The target here is an HPt domain-containing protein from Planctomycetaceae, and the sequence used may be only one domain of it. HPt domains are best known for relaying phosphoryl groups in bacterial two-component signaling.

Target sequence: MTILVNSNASNDVSSLVKSIYADEADFQELLEYFVSALPERRMQLLAGMEEGDLFTLKSVAHQLKGAGGGYGYPGLTERAQQLEMACRAEKHAEIPGTLKNLVSYIDQICR

The binder is a 71-residue minibinder with three helices. We change it one step at a time, always working from the best version so far, which we'll call the parent sequence.

Starting binder: MEEIKKEAIRLIKELIEKLQSQDPKEMREAFDKLDVVMPEYEKNGGDHPIIKLFADLKSDYEYRIEELEEQ

Here is the predicted structure of the unmutated complex.
């Protein structure tokens, strides 16, 4: 499973959270690809939670953790790591909160 | 140096498109091109996060290509 999916036409002109690489012109198109894929990752996280699918939650969180570093979103990496750890340790009581933090942060990138 | 970075970024964009295709020949070709360019970028002192991005894509797809080739 990849977190790098097609762009879409409705890009946000301004977002609440910006990549630390947002000013690099040559990197901008890759950033746009990444951001355009986040809504799908968000849907996968919510569906995984609804279905109780810890494997999907852990897998998507693991991919977002890695992508945060590469695309310059350290807050994404931090929140994804918390969800991944909660899933790996099967800390069911912590999963809803860590999921909410990650999804909320995704919404701030996409907004 | 700047030309090598621009080429690496262009090839990463191509790789992303080929990964979406799920065609193992196209995916492997795209990785092969970056396997030539990325070490040259690093050898010449490149330190842009595209190095980590390529490494992560490689790790994420390492066995997926093999699975697709066995189908």
């Amino acid at each position: 499973m990849t977190i790098l999916v097609n762009s879409n036409a409705s890009n946000d002109v301004s977002s609440l959270v910006k990549s630390i690489y947002a000013d690099e012109a040559d990197f901008q198109e890759l950033l746009e690809y990444f951001v355009s894929a986040l809504p799908e990752r968000r849907m996968q996280l919510l569906a995984g939670m609804e279905e109780g699918d810890l494997f999907t939650l852990k897998s998507v969180a693991h991919q977002l953790k890695g992508a945060g570093g590469g695309y310059g979103y350290p807050g994404l990496t931090e929140r994804a790591q918390q969800l991944e750890m909660a899933c790996r340790a099967e800390k069911h009581a912590e999963i809803p909160g860590t999921l909410k933090n990650l999804v909320s942060y995704i919404d701030q990138i996409c907004r | 140096m700047e030309e090598i970075k621009k080429e690496a970024i262009r090839l990463i964009k191509e790789l992303i498109e080929k990964l979406q295709s799920q065609d193992p020949k196209e995916m492997r070709e795209a990785f092969d091109k970056l396997d030539v360019v990325m070490p040259e970028y690093e050898k010449n002192g490149g330190d842009h996060p595209i190095i980590k991005l390529f490494a992560d894509l490689k790790s994420d797809y390492e066995y997926r290509i093999e699975e697709l080739e066995e189908q």

How does this starting design sit on the target? The model can't say with any confidence, so there are no trustworthy contacts to describe yet. Structures and outcomes alike are computed here, not measured: each effect on binding is inferred from how a structure prediction model judged the interface.

Change: H48R + I50V, both on the binder's helix 3. Predicted effect on the binder's hold on the target: neither tighter nor looser. H48R brings in a full positive charge, while I50V only trims a greasy side chain. With no reliable placement before or after, contacts can't tell us why the two together change so little. The parent sequence stays as it was.

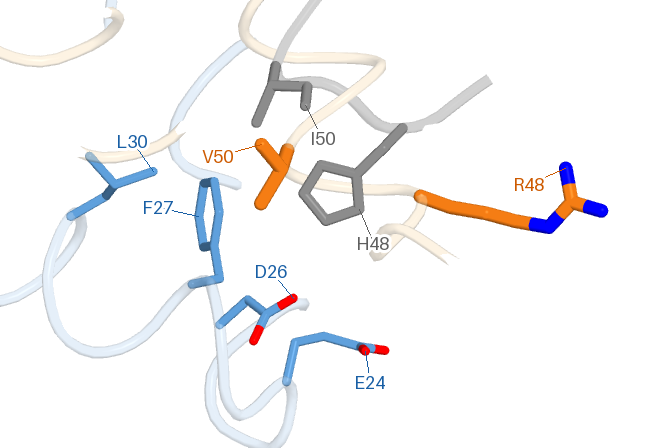
Close-up of I50V and H48R, with the old side chains in gray, the new ones in orange and target residues Glu24, Asp26, Phe27 and Leu30 in blue. These views use one predicted model apiece and draw its polar contacts as dashes; some don't hold up in repeat predictions, and the text doesn't count them.

The thing to know about K5Y + K13Y is that it is predicted to weaken the interaction with the target. Both mutations sit on helix 1, and both swap a long, positively charged lysine for a bulky aromatic ring. The loss of two positive charges may be what hurts, but the placement is still too uncertain to check. The parent sequence is kept.

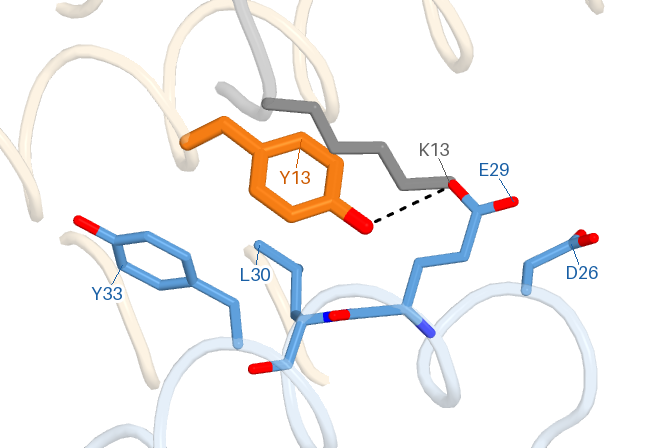
Close-up of K13Y, with target residues Asp26, Glu29, Leu30 and Tyr33.

Next, I9H + P49L makes predicted binding weaker. On helix 1, I9H replaces a greasy side chain with a more polar one. On helix 3, P49L replaces a compact proline with a longer, flexible, greasy leucine. The two are tried together and neither has a dependable contact, so we can't say which one does the damage. Neither is carried forward.

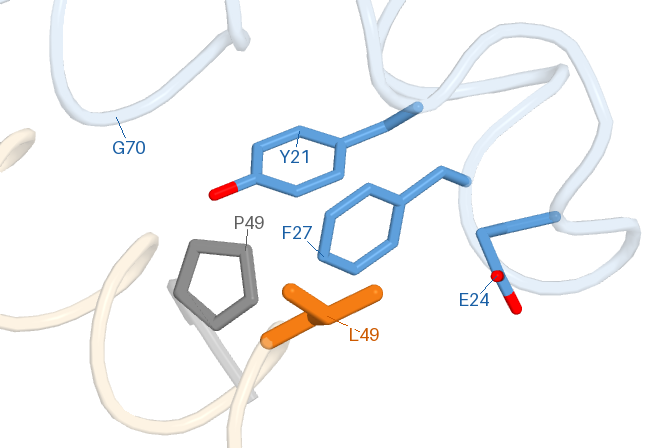
Close-up of P49L, with target residues Tyr21, Glu24, Phe27 and Gly70.

The K13V + K52N variant is thought to leave this binder less able to bind the target. K13V puts a short greasy side chain on helix 1, and K52N puts a neutral polar one on helix 3. Each removes a positive charge, which is a plausible common thread, though no confident contact backs it up. Both lysines stay.

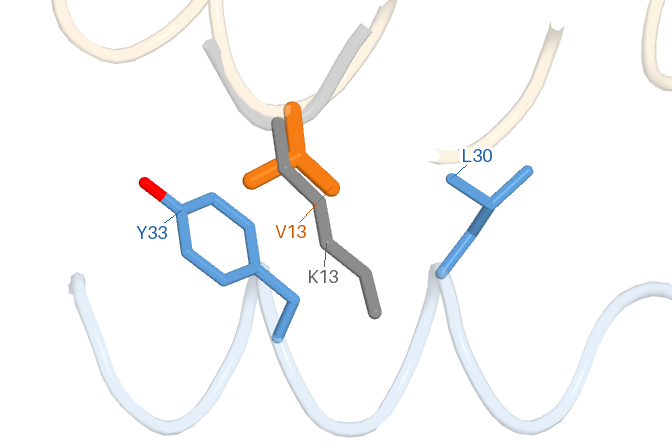
Close-up of K13V, with the old binder laid onto the new pose and target residues Leu30 and Tyr33.

So here's the deal with the P49E variant: it is predicted to bind the target worse. This is a single mutation, so the result belongs to position 49 alone, on helix 3. Proline is compact and uncharged; glutamate is longer and negative. A negative charge may simply be unwelcome here, but the model gives no firm contacts to test that. Pro49 remains.

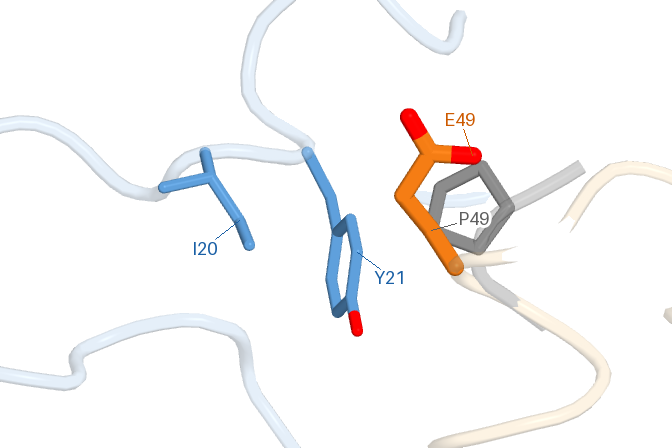
Close-up of P49E, with the old binder laid onto the new pose and target residues Ile20 and Tyr21.

The I12L + K13H variant is likely to bind the target less avidly than the running best, according to the model. On helix 1, I12L merely reshapes a greasy side chain, while K13H trades lysine for a shorter residue that is mostly uncharged at neutral pH. The lost charge is the larger chemical change, but the pair isn't separated, and the contacts are no help. The parent sequence is unchanged.

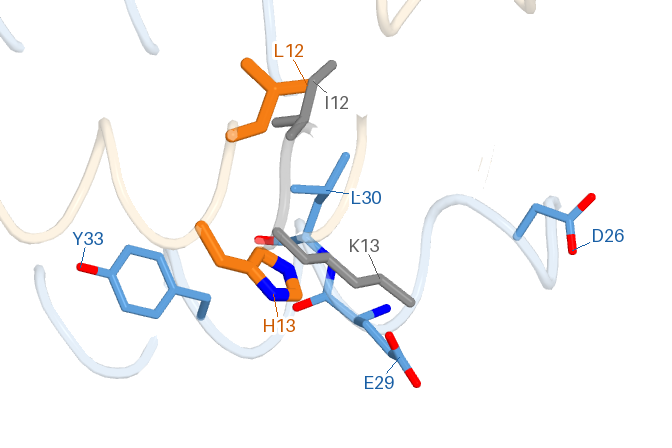
Close-up of K13H and I12L, with target residues Asp26, Glu29, Leu30 and Tyr33.

Change: E2K, near the start of helix 1. Predicted effect on the binder's hold on the target: neither tighter nor looser. Going from glutamate to lysine flips a negative charge to a positive one, which would normally matter at a close contact. That it doesn't may mean position 2 lies away from the target, though the uncertain placement can't confirm it. Glu2 stays.

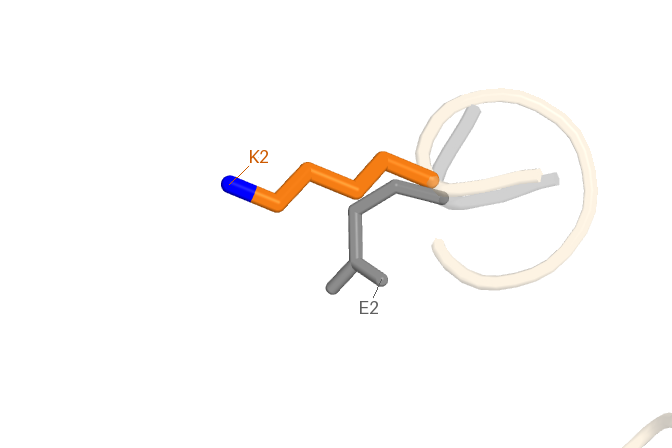
Close-up of E2K, with the old binder laid onto the new pose and no target residue close enough to be drawn.

The thing to know about K5P + P49A is that it is expected to weaken the interaction with the target. K5P puts a proline into helix 1, where proline tends to disrupt a helix, and it also removes a positive charge. P49A leaves only a small side chain on helix 3. Either could be at fault, and no reliable contact singles one out. The parent sequence still stands.

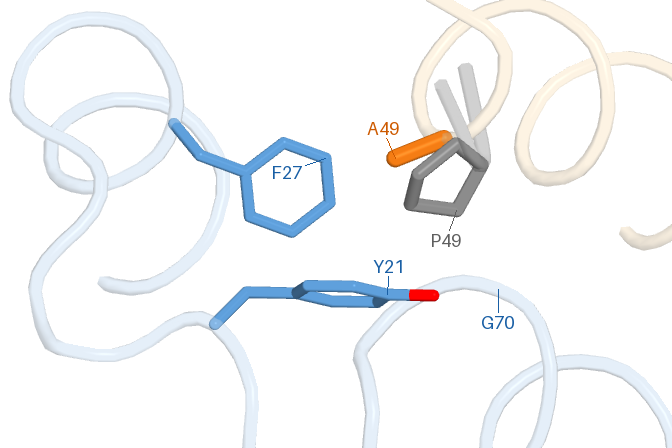
Close-up of P49A, with target residues Tyr21, Phe27 and Gly70.

D56V + Y63F makes predicted binding stronger, and the pair joins the parent sequence. Both mutations are on helix 3, and each sheds polarity: a charged aspartate becomes a greasy valine, and a tyrosine loses its hydroxyl. The model now commits to a placement. In it, Val56 rests against the target's Gly66 and Gly70, while Phe63 touches Ser59, His62 and Gln63. Less polar side chains may suit these spots, but the credit is shared.

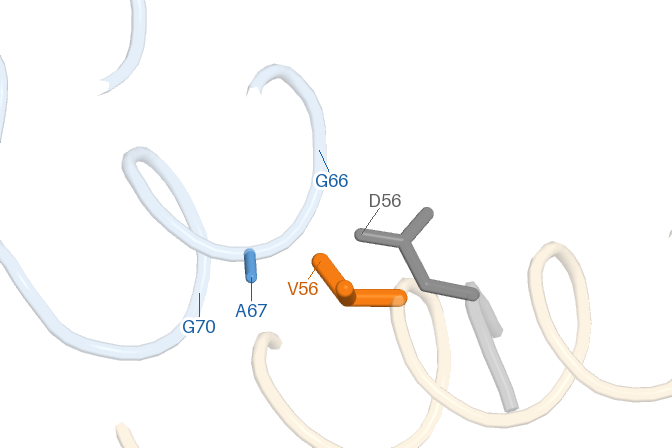
Close-up of D56V, with target residues Gly66, Ala67 and Gly70.

The P49L variant, tried alone this time, is thought to leave this binder far better able to bind the target. Pro49 already touches the target's Tyr21 and Phe27; Leu49 keeps both and adds Glu24. Elsewhere, the binder's Gln20 gains a hydrogen bond to Gln63, Lys52 gains one to Tyr21, and Ile50 reaches Leu30. Arg64 also no longer crowds the target's like-charged Arg41, although Lys5 loses its contact with Asp26. A larger greasy side chain plausibly fills this site better. P49L is carried forward.

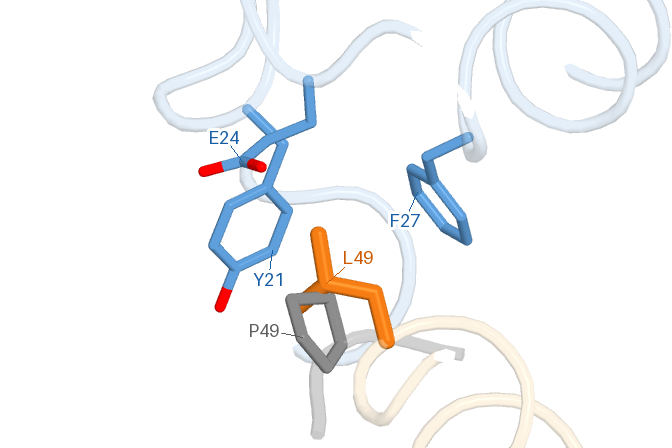
Close-up of P49L, with target residues Tyr21, Glu24 and Phe27.

So here's the deal with the L53V + S59D variant: it is predicted to bind the target better, and it becomes the new parent sequence. Both positions are on helix 3. The smaller Val53 keeps the target's Phe27 and Tyr71 but gives up Leu30 and Gly70. Ser59 had no steady contact, whereas Asp59 forms a hydrogen bond to His62. Glu17 also gains a hydrogen bond to Tyr33, and Lys52 gains one to the backbone of Gly69. There are costs: Glu67 loses its salt bridge with the target's Lys58, and Arg64 its hydrogen bond to Ser59. The new polar links may outweigh these, but the two mutations are not separated.

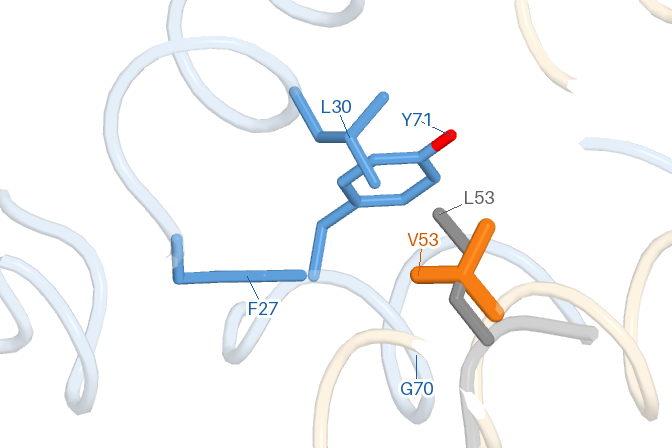
Close-up of L53V, with target residues Phe27, Leu30, Gly70 and Tyr71.

The E26K variant is likely to bind the target about as well as the running best, by the model's reckoning. Position 26 is on helix 2, and neither the glutamate nor the lysine has a steady target contact. The one visible exchange is at the target's Gln63, which loses its hydrogen bond from Gln20 and gains one from Arg64. A charge flip away from the interface may simply have little to act on. Glu26 stays.

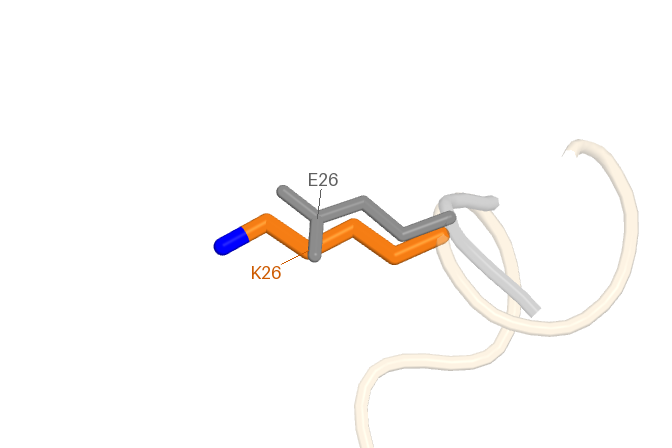
Close-up of E26K, with no target residue close enough to be drawn.

Change: E66K. Predicted effect on the binder's hold on the target: neither tighter nor looser. This is another reversal from negative to positive, now on helix 3, and again neither side chain steadily touches the target. Being on the helix that carries much of the interface isn't enough; the side chain also has to meet the target. The parent sequence is kept.

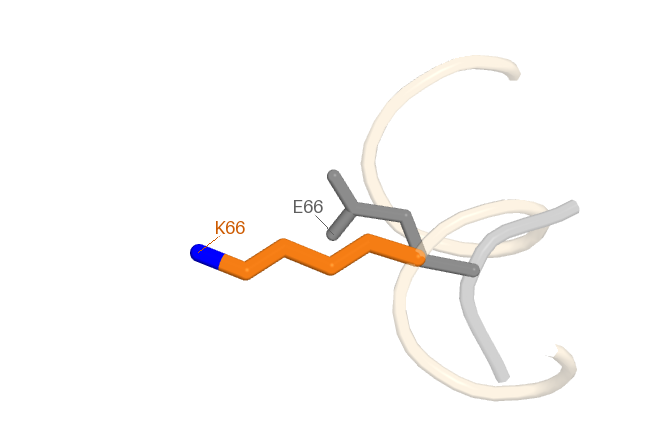
Close-up of E66K, with no target residue close enough to be drawn.

The thing to know about I9V + K13A is that it is predicted to weaken the interaction with the target, and by a large margin. On helix 1, Val9 keeps the contacts Ile9 had with the target's Glu29 and Leu30. Lys13 had a salt bridge with Glu29 and also touched Tyr33; Ala13 keeps only Tyr33. Hydrogen bonds from Glu17, Gln20 and Asp59 vanish as well. Losing the charge pair is a likely part of the problem, though the mutations came together. Neither is kept.

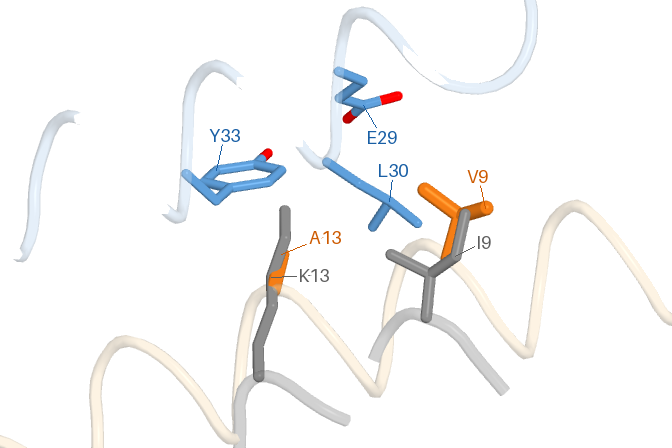
Close-up of I9V and K13A, with target residues Glu29, Leu30 and Tyr33.

M38H makes predicted binding weaker. Met38 is on helix 2 and has no steady target contact, and nor does His38. Even so, Gln20 loses its touch on the target's Arg41 and its hydrogen bond to Gln63, and Ile50 lets go of Leu30. The contacts show what is lost, but not how a residue off the interface causes it. Met38 stays.

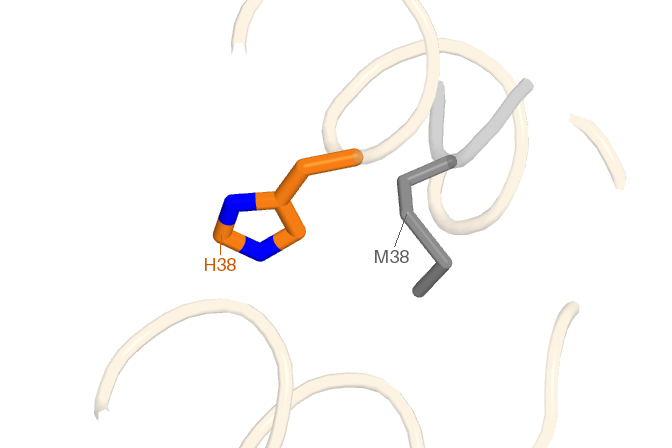
Close-up of M38H, with no target residue close enough to be drawn.

The K5D + L49R variant is thought to leave this binder far less able to bind the target. Lys5, on helix 1, had a salt bridge with Asp26; Asp5 has no steady contact. On helix 3, Arg49 still touches Tyr21 and Phe27 and even forms a salt bridge with Glu24, so a new charge pair doesn't rescue the design. The binder also shifts on the target, and Glu17 loses its hydrogen bond to Tyr33. Swapping a positive charge for a negative one opposite Asp26 is a plausible cost, but the shares can't be split. The parent sequence holds.

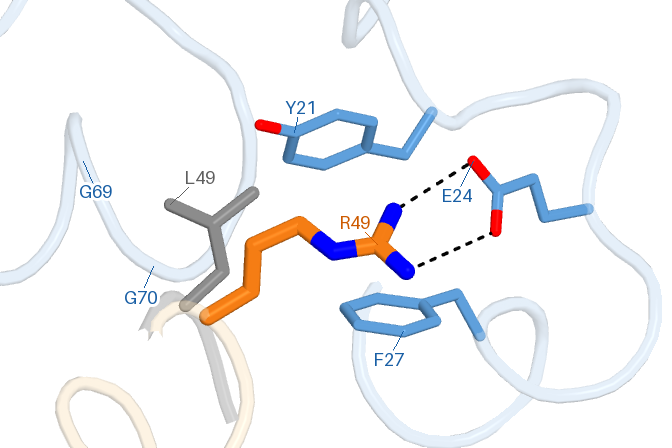
Close-up of L49R, with the old binder laid onto the new pose and target residues Tyr21, Glu24, Phe27, Gly69 and Gly70.

So here's the deal with the D60E + F63Y variant: it is predicted to bind the target about the same. Both changes are mild and on helix 3. Glu60 keeps Asp60's contact with the target's Gln63 and the same negative charge, and Tyr63 keeps Phe63's contact with His62. Hydrogen bonds from Glu17 to Tyr33 and from Asp59 to His62 drop out, yet the overall call barely moves. Similar chemistry probably explains the similar result. Asp60 and Phe63 remain.

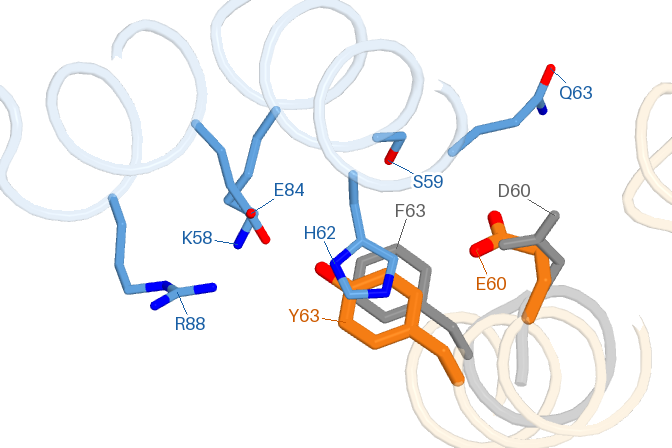
Close-up of F63Y and D60E, with target residues Lys58, Ser59, His62, Gln63, Glu84 and Arg88.

The K5R + I16T variant is likely to bind the target more avidly than the running best, on the model's evidence, so both mutations are adopted. They sit on helix 1. Arg5 keeps the positive charge but only grazes Asp26, where Lys5 had a salt bridge. Thr16 still touches Tyr33, as Ile16 did, with a smaller and more polar side chain. Lys13 gains a hydrogen bond to Tyr33 through its own backbone. These modest shifts don't clearly explain the gain, and nothing separates the two mutations.

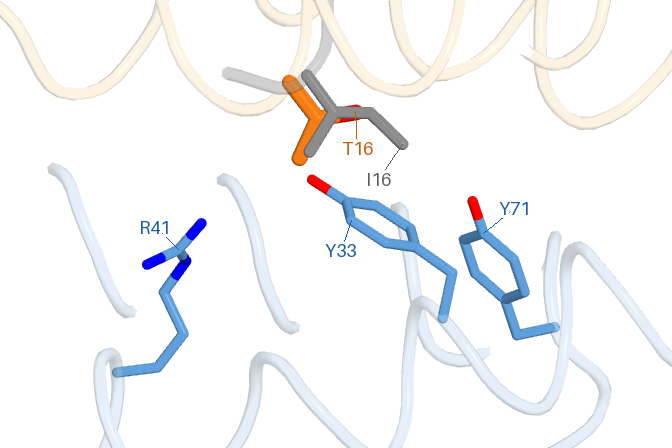
Close-up of I16T, with target residues Tyr33, Arg41 and Tyr71.

That version is the best of the run. It carries K5R, I16T, P49L, L53V, D56V, S59D and Y63F, and the model places it with confidence and predicts far better binding than for the starting design.

Final binder: MEEIRKEAIRLIKELTEKLQSQDPKEMREAFDKLDVVMPEYEKNGGDHLIIKVFAVLKDDYEFRIEELEEQ

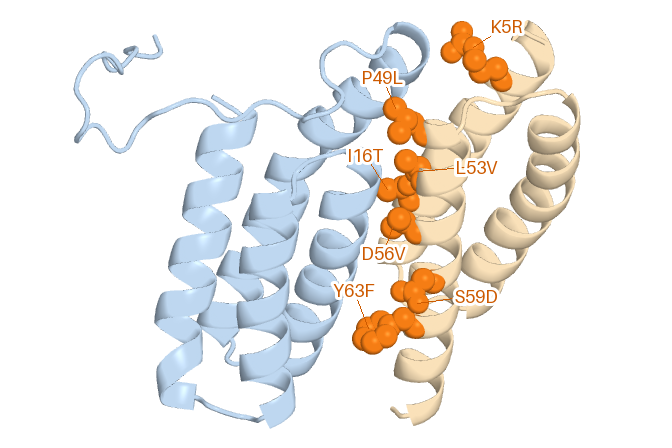
The whole final complex, with the target in pale blue, the binder in pale orange and the side chains that differ from the start shown as orange spheres.

So what does this target want from a binder? The predictions favor two helices working together: helix 1 along the target's Glu29, Leu30 and Tyr33, and helix 3 across Tyr21, Phe27, the glycines near 70, and His62.

On helix 3, position 49 favors a greasy, mid-sized leucine against Tyr21 and Phe27. Glutamate does worse there on its own, and alanine and arginine do worse in pairs. Leucine itself lost when first paired with I9H, then won alone in a later parent sequence, so context matters. Valine at 53 and 56 and an aromatic ring at 63 look suitable, with phenylalanine and tyrosine nearly interchangeable at 63 once the rest is in place. Asp59 offers a hydrogen bond to His62, and Lys52 is worth keeping for its links to Tyr21 and Gly69.

On helix 1, the model favors lysine at 13, facing Glu29. Tyrosine, valine, histidine and alanine all came out worse there, though always alongside another mutation. Position 5 seems to want a positive charge near Asp26: tyrosine, proline and aspartate were all in losing pairs, while arginine was in a winning one.

What to avoid, then, is negative charge facing Asp26 or Glu29, and charge of either sign at position 49. The final design still has Asp47 close to the like-charged Asp26, a reasonable place to look next. Charge flips at positions 2, 26 and 66 appear to matter little, but M38H is a reminder that a residue can sit off the interface and still affect the predicted binding.